Fitting a minibinder to a PepSY domain

A protein surface that mixes aromatic and aliphatic side chains with polar groups and exposed backbone poses an awkward chemical problem. A binder has to cover the oily parts closely, yet every polar group it buries loses its water and needs a partner in return. Our example was such a surface on a PepSY domain-containing protein from Paenibacillaceae, faced by a minibinder of 92 residues.

The target sequence, possibly one domain of the protein: MTEAEAKRIALEFVSNQSSEHYSLNFISINRSPRNSKHWSIAFEVRPAGGGVLEGPVFVIVDEDNGNAWFFG

The starting binder: SIVMDKFLLQQLKSLARRAKEAREEGESFNTQIIVFDEEKGLYVLSYKVKVEEDGSLTLTPKKVTKAGPGDPDEDVVEEATDIIKEKLEEEQ

In silico complex, binder last:
Amino acid sequence: MTEAEAKRIALEFVSNQSSEHYSLNFISINRSPRNSKHWSIAFEVRPAGGGVLEGPVFVIVDEDNGNAWFFG
Amino acid sequence: SIVMDKFLLQQLKSLARRAKEAREEGESFNTQIIVFDEEKGLYVLSYKVKVEEDGSLTLTPKKVTKAGPGDPDEDVVEEATDIIKEKLEEEQ
């Protein structure tokens, strides 16, 4: 699985959910330091009313099966 | 109370799938969940999900971050924890 493919999966994972209360904006993608078969994609959480939530949230993409979930 | 929107439902489904894999592997994991409370606002909650020797799962809150001023409201954390526990128990 390429980096571009992993990013696309993570974007689809978060984009299938619209929320009137916040948005998730892509920051970066890296190999997970905890598992070399995982990709770690960082997203910024932006509340709809303005401001920035402290710290990013992370989506993990499993290279072997394409599953995605939030990690933290 | 926490809004059960489509995104929260997707997060719960994804978490349940990860928990099933963790149970099969016997490996604990860490996760986050993003919830919106209609009165208290937006929260990001971190949990450790421990796989016990008998195959049961123990959920321990680690970190709570909320948008806006003030300290996190424990009632939101408790409700979120209950929602997650119920979802994970359905998958047993």

All the structures and binding effects here came from computation, with nothing measured at the bench.

At the start, the binder's first helix laid Phe7 among the target's Val14, Gln17, Tyr22, Leu24 and Phe70. Its sheet added Ile34, Leu42 and Val44, which extended the contact to target Pro47, Leu53 and Val57. Each trial made one mutation in the parent, meaning the best design so far.

The first trial, Q10E, outperformed the starting design in silico. In the binder's first helix, Gln10 had touched target Phe13 and Gln17 and hydrogen-bonded to the Phe13 backbone. Glutamate lost that bond, kept both neighbours and reached target Phe70 as the pose shifted. Binder Asp5 gained a hydrogen bond to target Tyr22, and binder Ser14 moved its bond from the backbone of target Ala68 to that of Phe70. The benefit may have come from this reseating as a whole. Glu10 was carried forward.

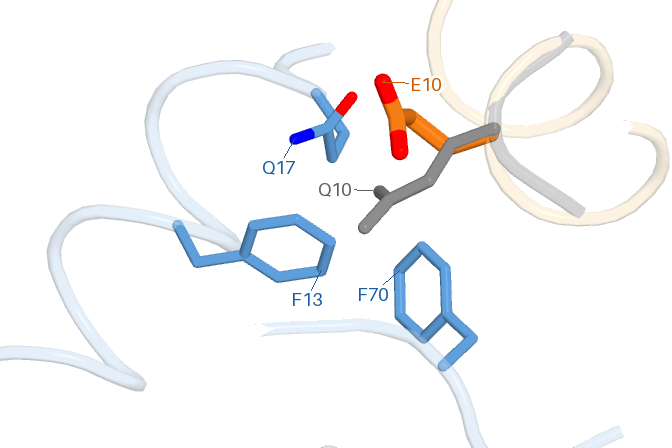
Q10E with target Phe13, Gln17 and Phe70, the old binder laid onto the new pose; the old side chain is gray, the new one orange and the target's residues blue. Throughout, dashed lines are the polar contacts of just the one model drawn; the text follows the consensus of the predictions, so the two can differ.

T60I, in the binder's third strand, came out about level with the parent by the score. Neither threonine nor isoleucine made steady contact with the target, so the extra hydrocarbon apparently had nothing there to cover. Thr60 stayed.

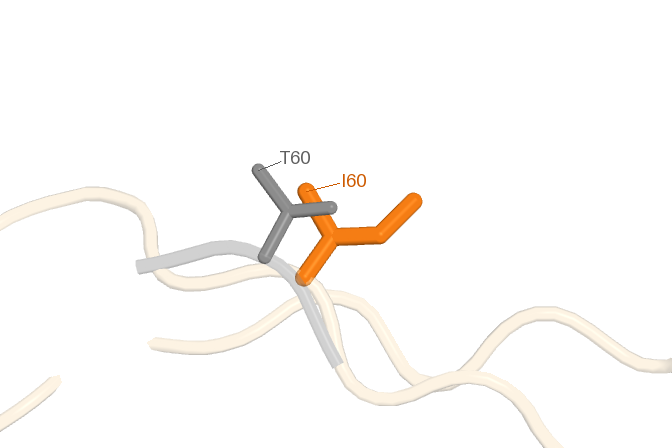
T60I, with no target residue close enough to be drawn.

Next came L42I, which underperformed in silico and was dropped. From the second strand, both isomers rested against target Tyr22, Pro47 and Leu53, so the contacts did not explain the difference. Isoleucine branches closer to the backbone and perhaps fitted the same patch less comfortably.

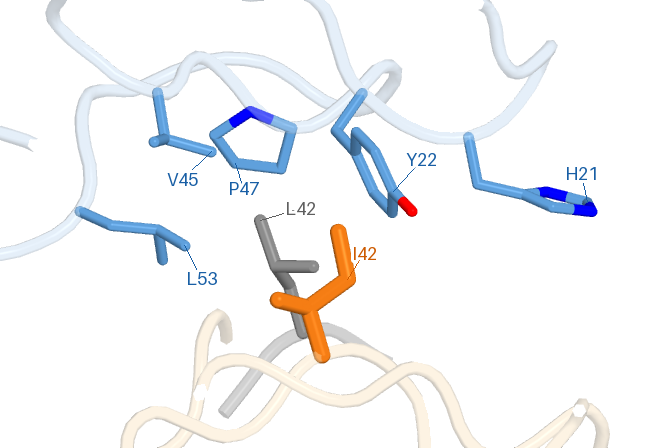
L42I beside target His21, Tyr22, Val45, Pro47 and Leu53.

Further along that strand, S46R proved superior by the score. Serine had no steady partner, whereas the long, positively charged arginine formed a salt bridge with Glu54 in a target loop. Binder Gln32 also gained a hydrogen bond to the backbone of target Pro56, and binder Ile34 reached target Val45. Pairing with the acid was the likeliest reason for the gain, and the parent now carried Glu10 and Arg46.

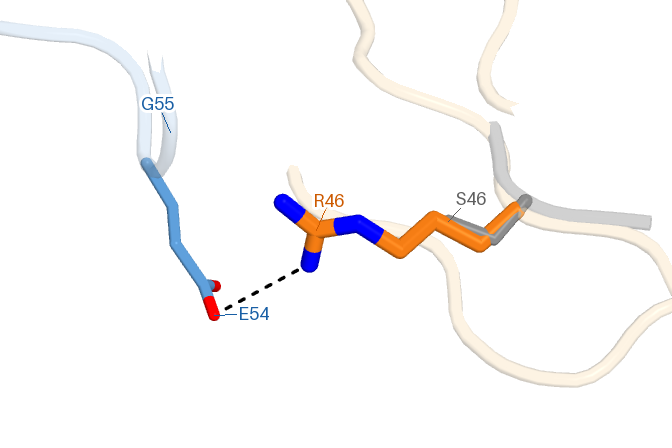
S46R with target Glu54 and Gly55.

The neighbouring mutation L45A made no real difference in silico. Side chains alternate sides along a strand, and neither residue at binder position 45 steadily touched the target. The contact between binder Ile34 and target Val45 disappeared at no evident cost. The parent kept its leucine.

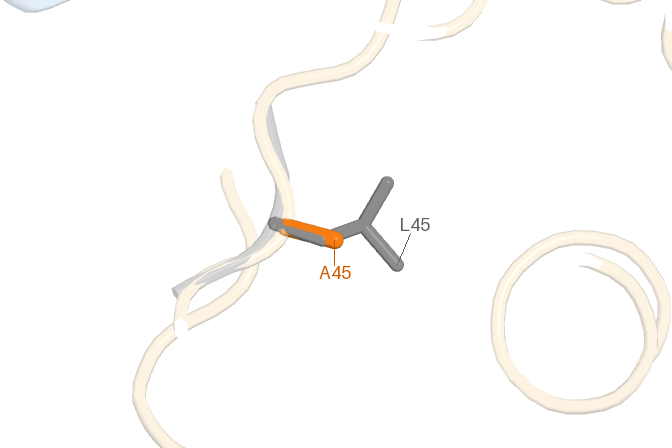
L45A, with no target residue within drawing distance.

With D5W, in the loop before the first helix, the design was far inferior by the score. Asp5 had hydrogen-bonded to target Tyr22, but the tryptophan variant could not be placed reliably on the target, leaving no new contacts to read. Trading a small hydrogen-bond acceptor for a bulky ring plausibly both removed the bond and crowded this edge of the site. Asp5 remained.

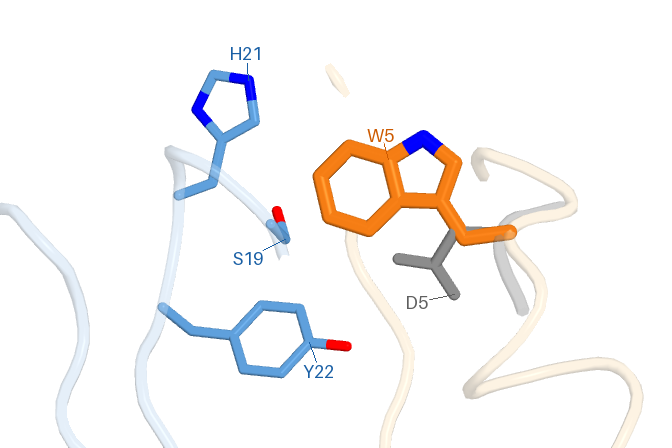
D5W near target Ser19, His21 and Tyr22.

R46N underperformed the parent in silico. The salt bridge to target Glu54 vanished, and asparagine found no lasting contact in its place. An amide can donate hydrogen bonds, but this one was neutral and probably too short to reach, so arginine was retained.

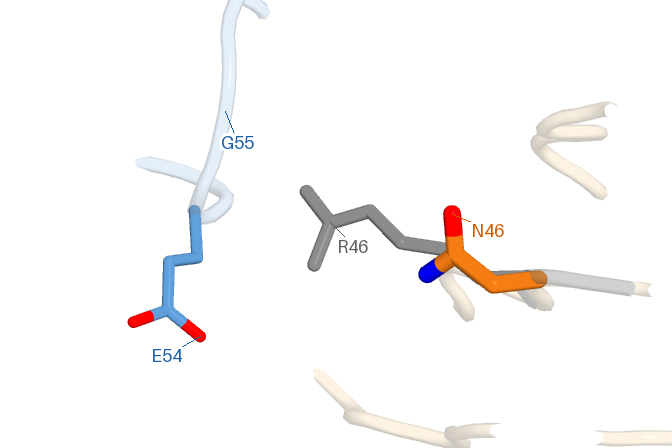
R46N with target Glu54 and Gly55.

Back in the first helix, S14V was inferior by the score. The serine's hydrogen bond to the backbone of target Phe70 gave way to a nonpolar contact with the same residue. Meanwhile binder Gln32 lost its bond to target Pro56, and binder Ile34 lost target Val45. Those losses in the sheet suggested that the branched valine was wedging the partners slightly apart. It was not kept.

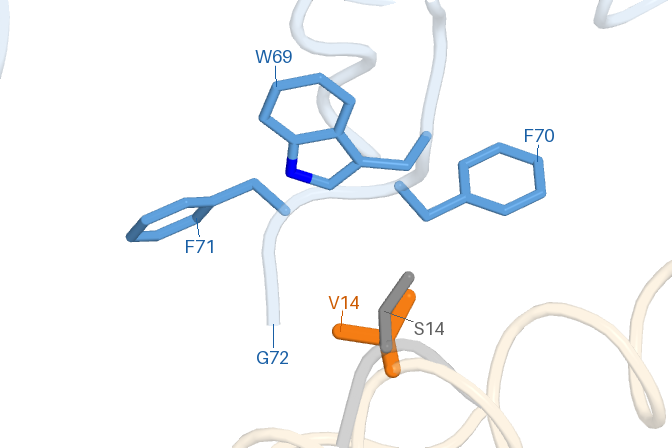
S14V beside target Trp69, Phe70, Phe71 and Gly72.

The trial of F7M gave a design that underperformed in silico. In the parent, Phe7 sat among target Tyr22, Leu24 and Phe70. Methionine touched the same residues and Gln17 too, but binder Asp5 and Phe36 both lost hold of target Tyr22. A flat, rigid ring probably suited this aromatic hollow better than a flexible chain did, even one that reached more neighbours. Phe7 stayed.

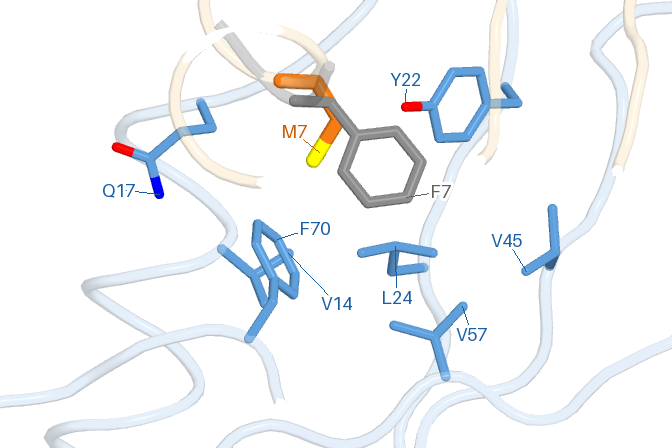
F7M among target Val14, Gln17, Tyr22, Leu24, Val45, Val57 and Phe70.

Reversing a charge with K6E made the design far inferior by the score. Lys6, early in the first helix, had only grazed target Asn16 and Gln17, yet the variant had no trustworthy bound arrangement and was discarded. Such light contact did not explain so large an effect. One possibility was that another acid near the binder's own Asp5 and Glu10 concentrated too much negative charge.

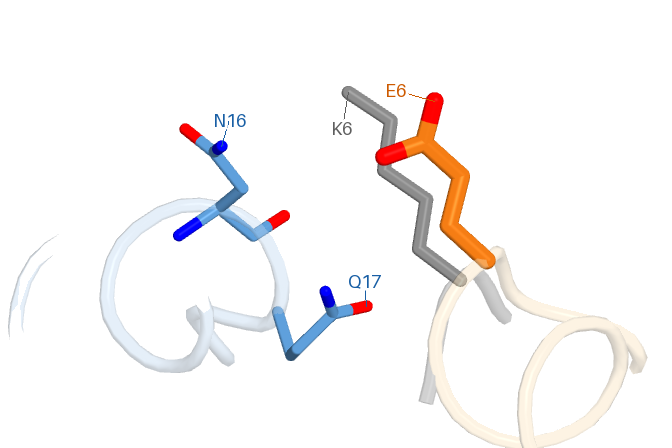
K6E with target Asn16 and Gln17.

R46A underperformed in silico and was set aside. Alanine offered nothing to replace the salt bridge with target Glu54, and binder Ile34 and Ala67 lost their respective contacts with target Val45 and Pro47. Serine, asparagine and alanine had now all trailed arginine, pointing to a need for reach, positive charge or both.

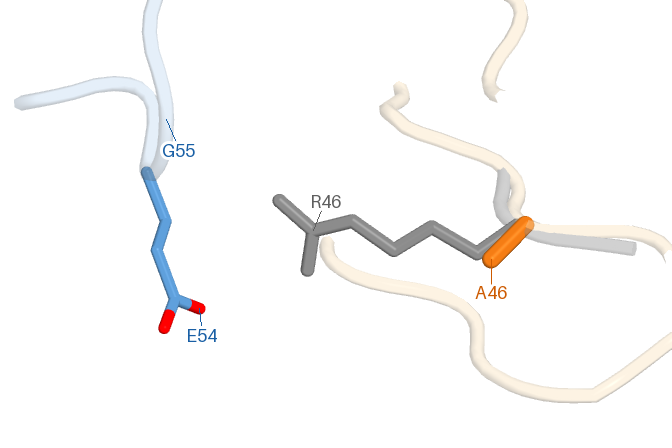
R46A with target Glu54 and Gly55.

In the first strand, F36Y roughly tied with the parent by the score. Tyrosine preserved the ring's contacts with target His21 and Tyr22 and added a hydrogen bond to His21. A hydroxyl must give up water to make such a bond, which may be why the exchange came out even. Phe36 was left in place.

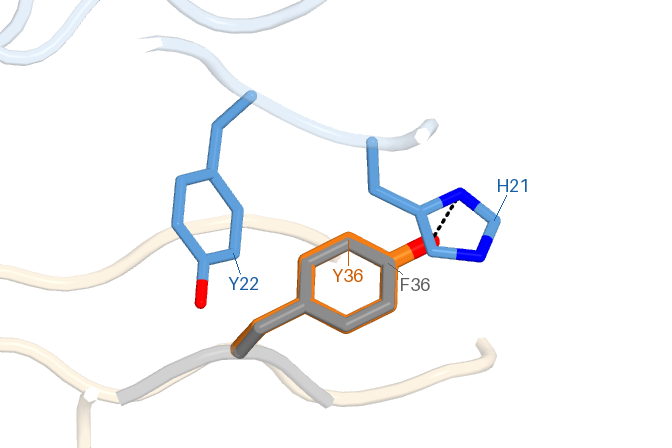
F36Y beside target His21 and Tyr22.

K63Y performed much like the parent in silico. From the third strand, Lys63 had made its own salt bridge to target Glu54, while tyrosine hydrogen-bonded to that glutamate and lay against it. With binder Arg46 still supplying a charge, a neutral donor seemed an adequate substitute, though it was not adopted.

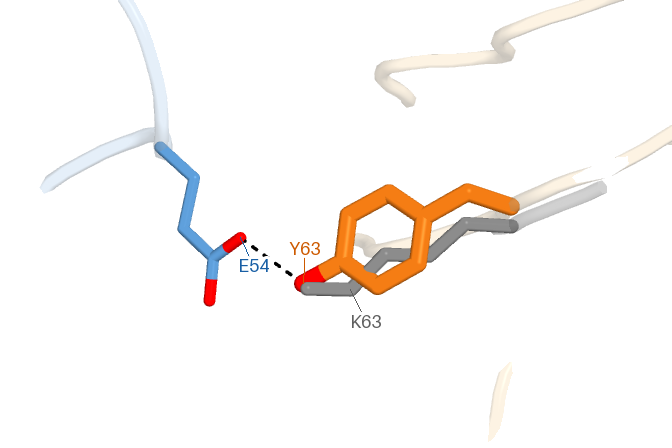
K63Y with target Glu54.

By the score, R46K was neither superior nor inferior. Lysine maintained the salt bridge to target Glu54, which suggested that a positive charge on a long side chain mattered more than the particular shape of arginine. The parent continued with Arg46.

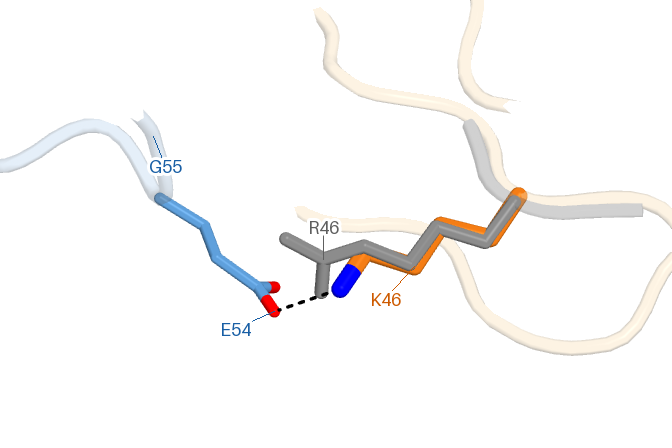
R46K with target Glu54 and Gly55.

Lengthening an acid with D5E left the design on a par with the parent in silico. Glutamate retained the hydrogen bond to target Tyr22 and also leaned against that residue, while elsewhere binder Arg18 came near the similarly charged target Arg34. Taken with the tryptophan result, this implied that position 5 tolerated a little extra length when the carboxylate was preserved. Asp5 was kept.

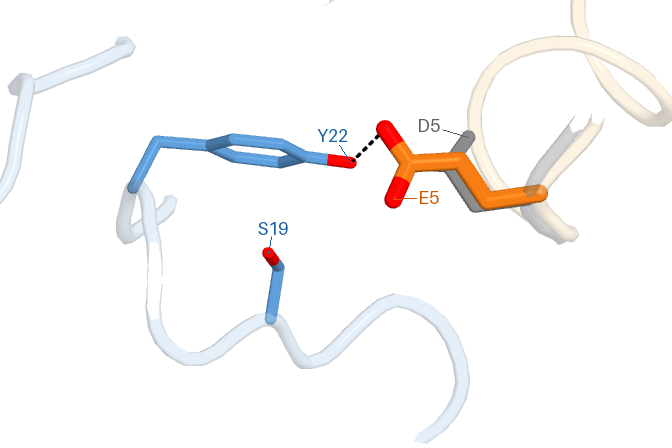
D5E near target Ser19 and Tyr22.

Q32R, in the first strand, was about equal to the parent by the score. Glutamine had hydrogen-bonded to the backbone of target Pro56, and arginine extended that bonding to the backbones of Glu54 and Gly55. However, binder Ile34 lost contact with target Val45 and Val57. The polar gain may have been cancelled by looser hydrophobic packing, and Gln32 stayed.

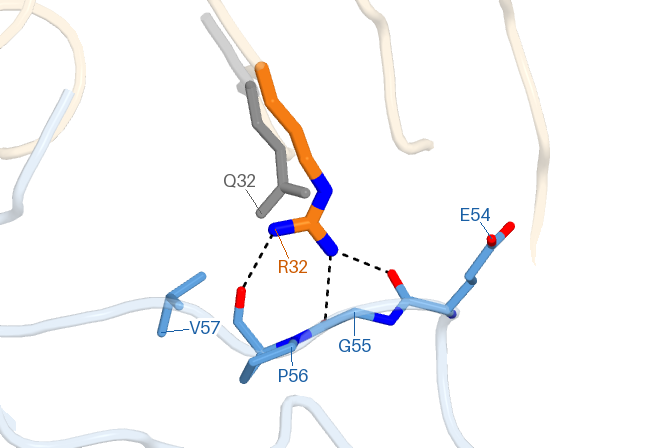
Q32R alongside target Glu54, Gly55, Pro56 and Val57.

E10W underperformed by a wide margin in silico. The parent's Glu10 lay against target Phe13 and Phe70, but with tryptophan no dependable binding position emerged. Aromatic neighbours might seem to invite another ring, yet the space that accepted glutamine and glutamate was probably too narrow for an indole. Glu10 remained.

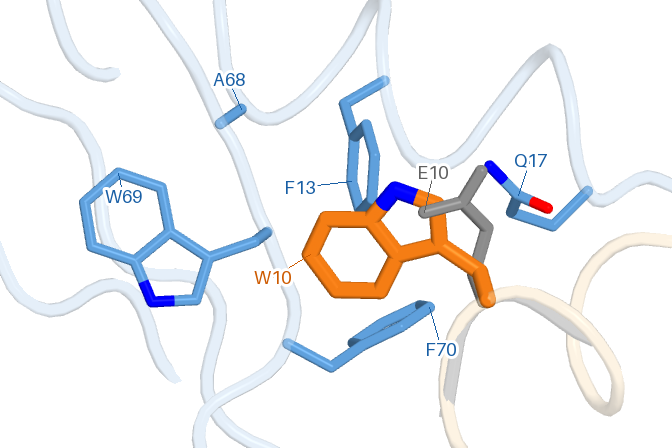
E10W with target Phe13, Gln17, Ala68, Trp69 and Phe70.

L42I then came up again, this time in the parent carrying Arg46, and was inferior by the score. Isoleucine still touched target Tyr22, Pro47 and Leu53, although binder Phe36 slipped away from Tyr22. The same result in two backgrounds strengthened the inference that this patch preferred the shape of leucine, which was retained.

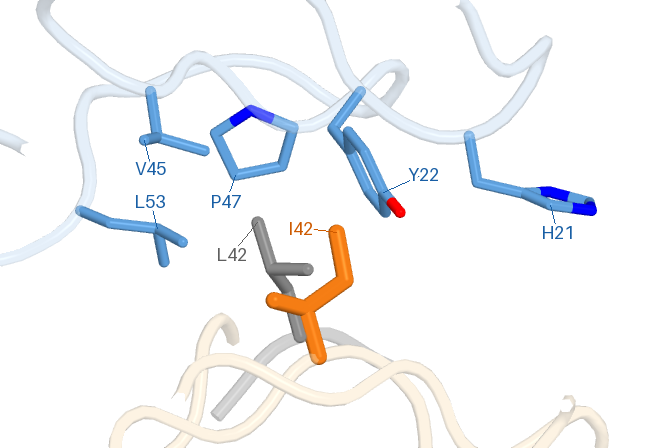
L42I among target His21, Tyr22, Val45, Pro47 and Leu53.

S14G outperformed the parent by a large margin in silico and was carried forward. Glycine gave up the serine's hydrogen bond to the backbone of target Phe70 and only brushed Phe70 and Gly72. Elsewhere, binder Arg18 came near target Arg34, normally an unfavourable pairing, so the contacts alone did not account for the gain. The trend at position 14 offered a clue, since valine trailed serine and serine trailed glycine. The helix may have passed so close to the target's strand that removing the side chain was worth both the lost bond and glycine's usual cost to helix stability.

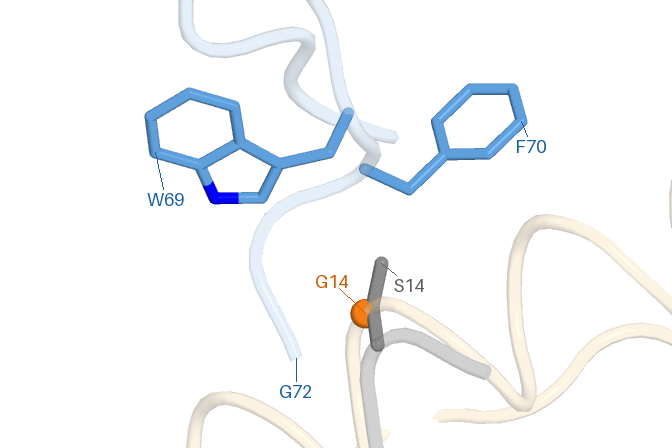
S14G beside target Trp69, Phe70 and Gly72.

The best design overall combined Q10E, S46R and S14G. It was far superior to the start by the score, and its interface was predicted with confidence.

Its sequence: SIVMDKFLLEQLKGLARRAKEAREEGESFNTQIIVFDEEKGLYVLRYKVKVEEDGSLTLTPKKVTKAGPGDPDEDVVEEATDIIKEKLEEEQ

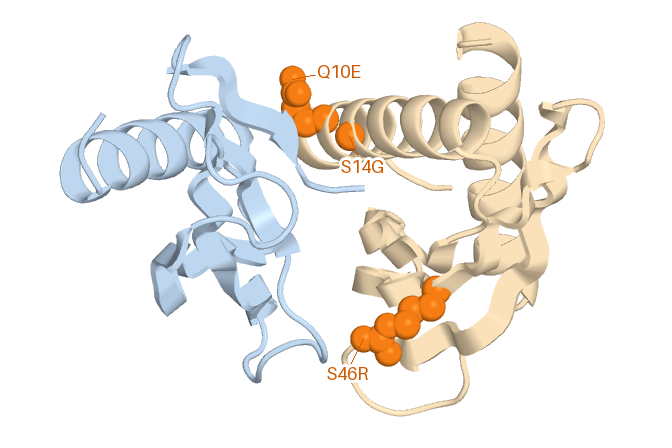
The whole final complex, with the target pale blue, the binder pale orange and the side chains that differ from the start as orange spheres.

So what did this target want from a binder? The predictions favored a well-fitted hydrophobic centre, with an aromatic ring at binder position 7 against target Tyr22, Leu24 and Phe70, and leucine at position 42 against target Tyr22, Pro47 and Leu53. Binder Ile34 and Val44 completed that surface, though neither was varied, and either phenylalanine or tyrosine served at position 36.

Around that centre, the predictions favored arginine or lysine at binder position 46 for target Glu54, an acid at position 5 for target Tyr22, glutamate at position 10 and glycine at position 14, where the helix passed target Phe70. They argued against tryptophan at 5 or 10, glutamate in place of Lys6, methionine at 7, valine at 14, isoleucine at 42 and short neutral side chains at 46. Extra hydrogen bonds did not by themselves improve predicted binding, which appeared to depend more on a well-placed charge and on room for the helix to sit close.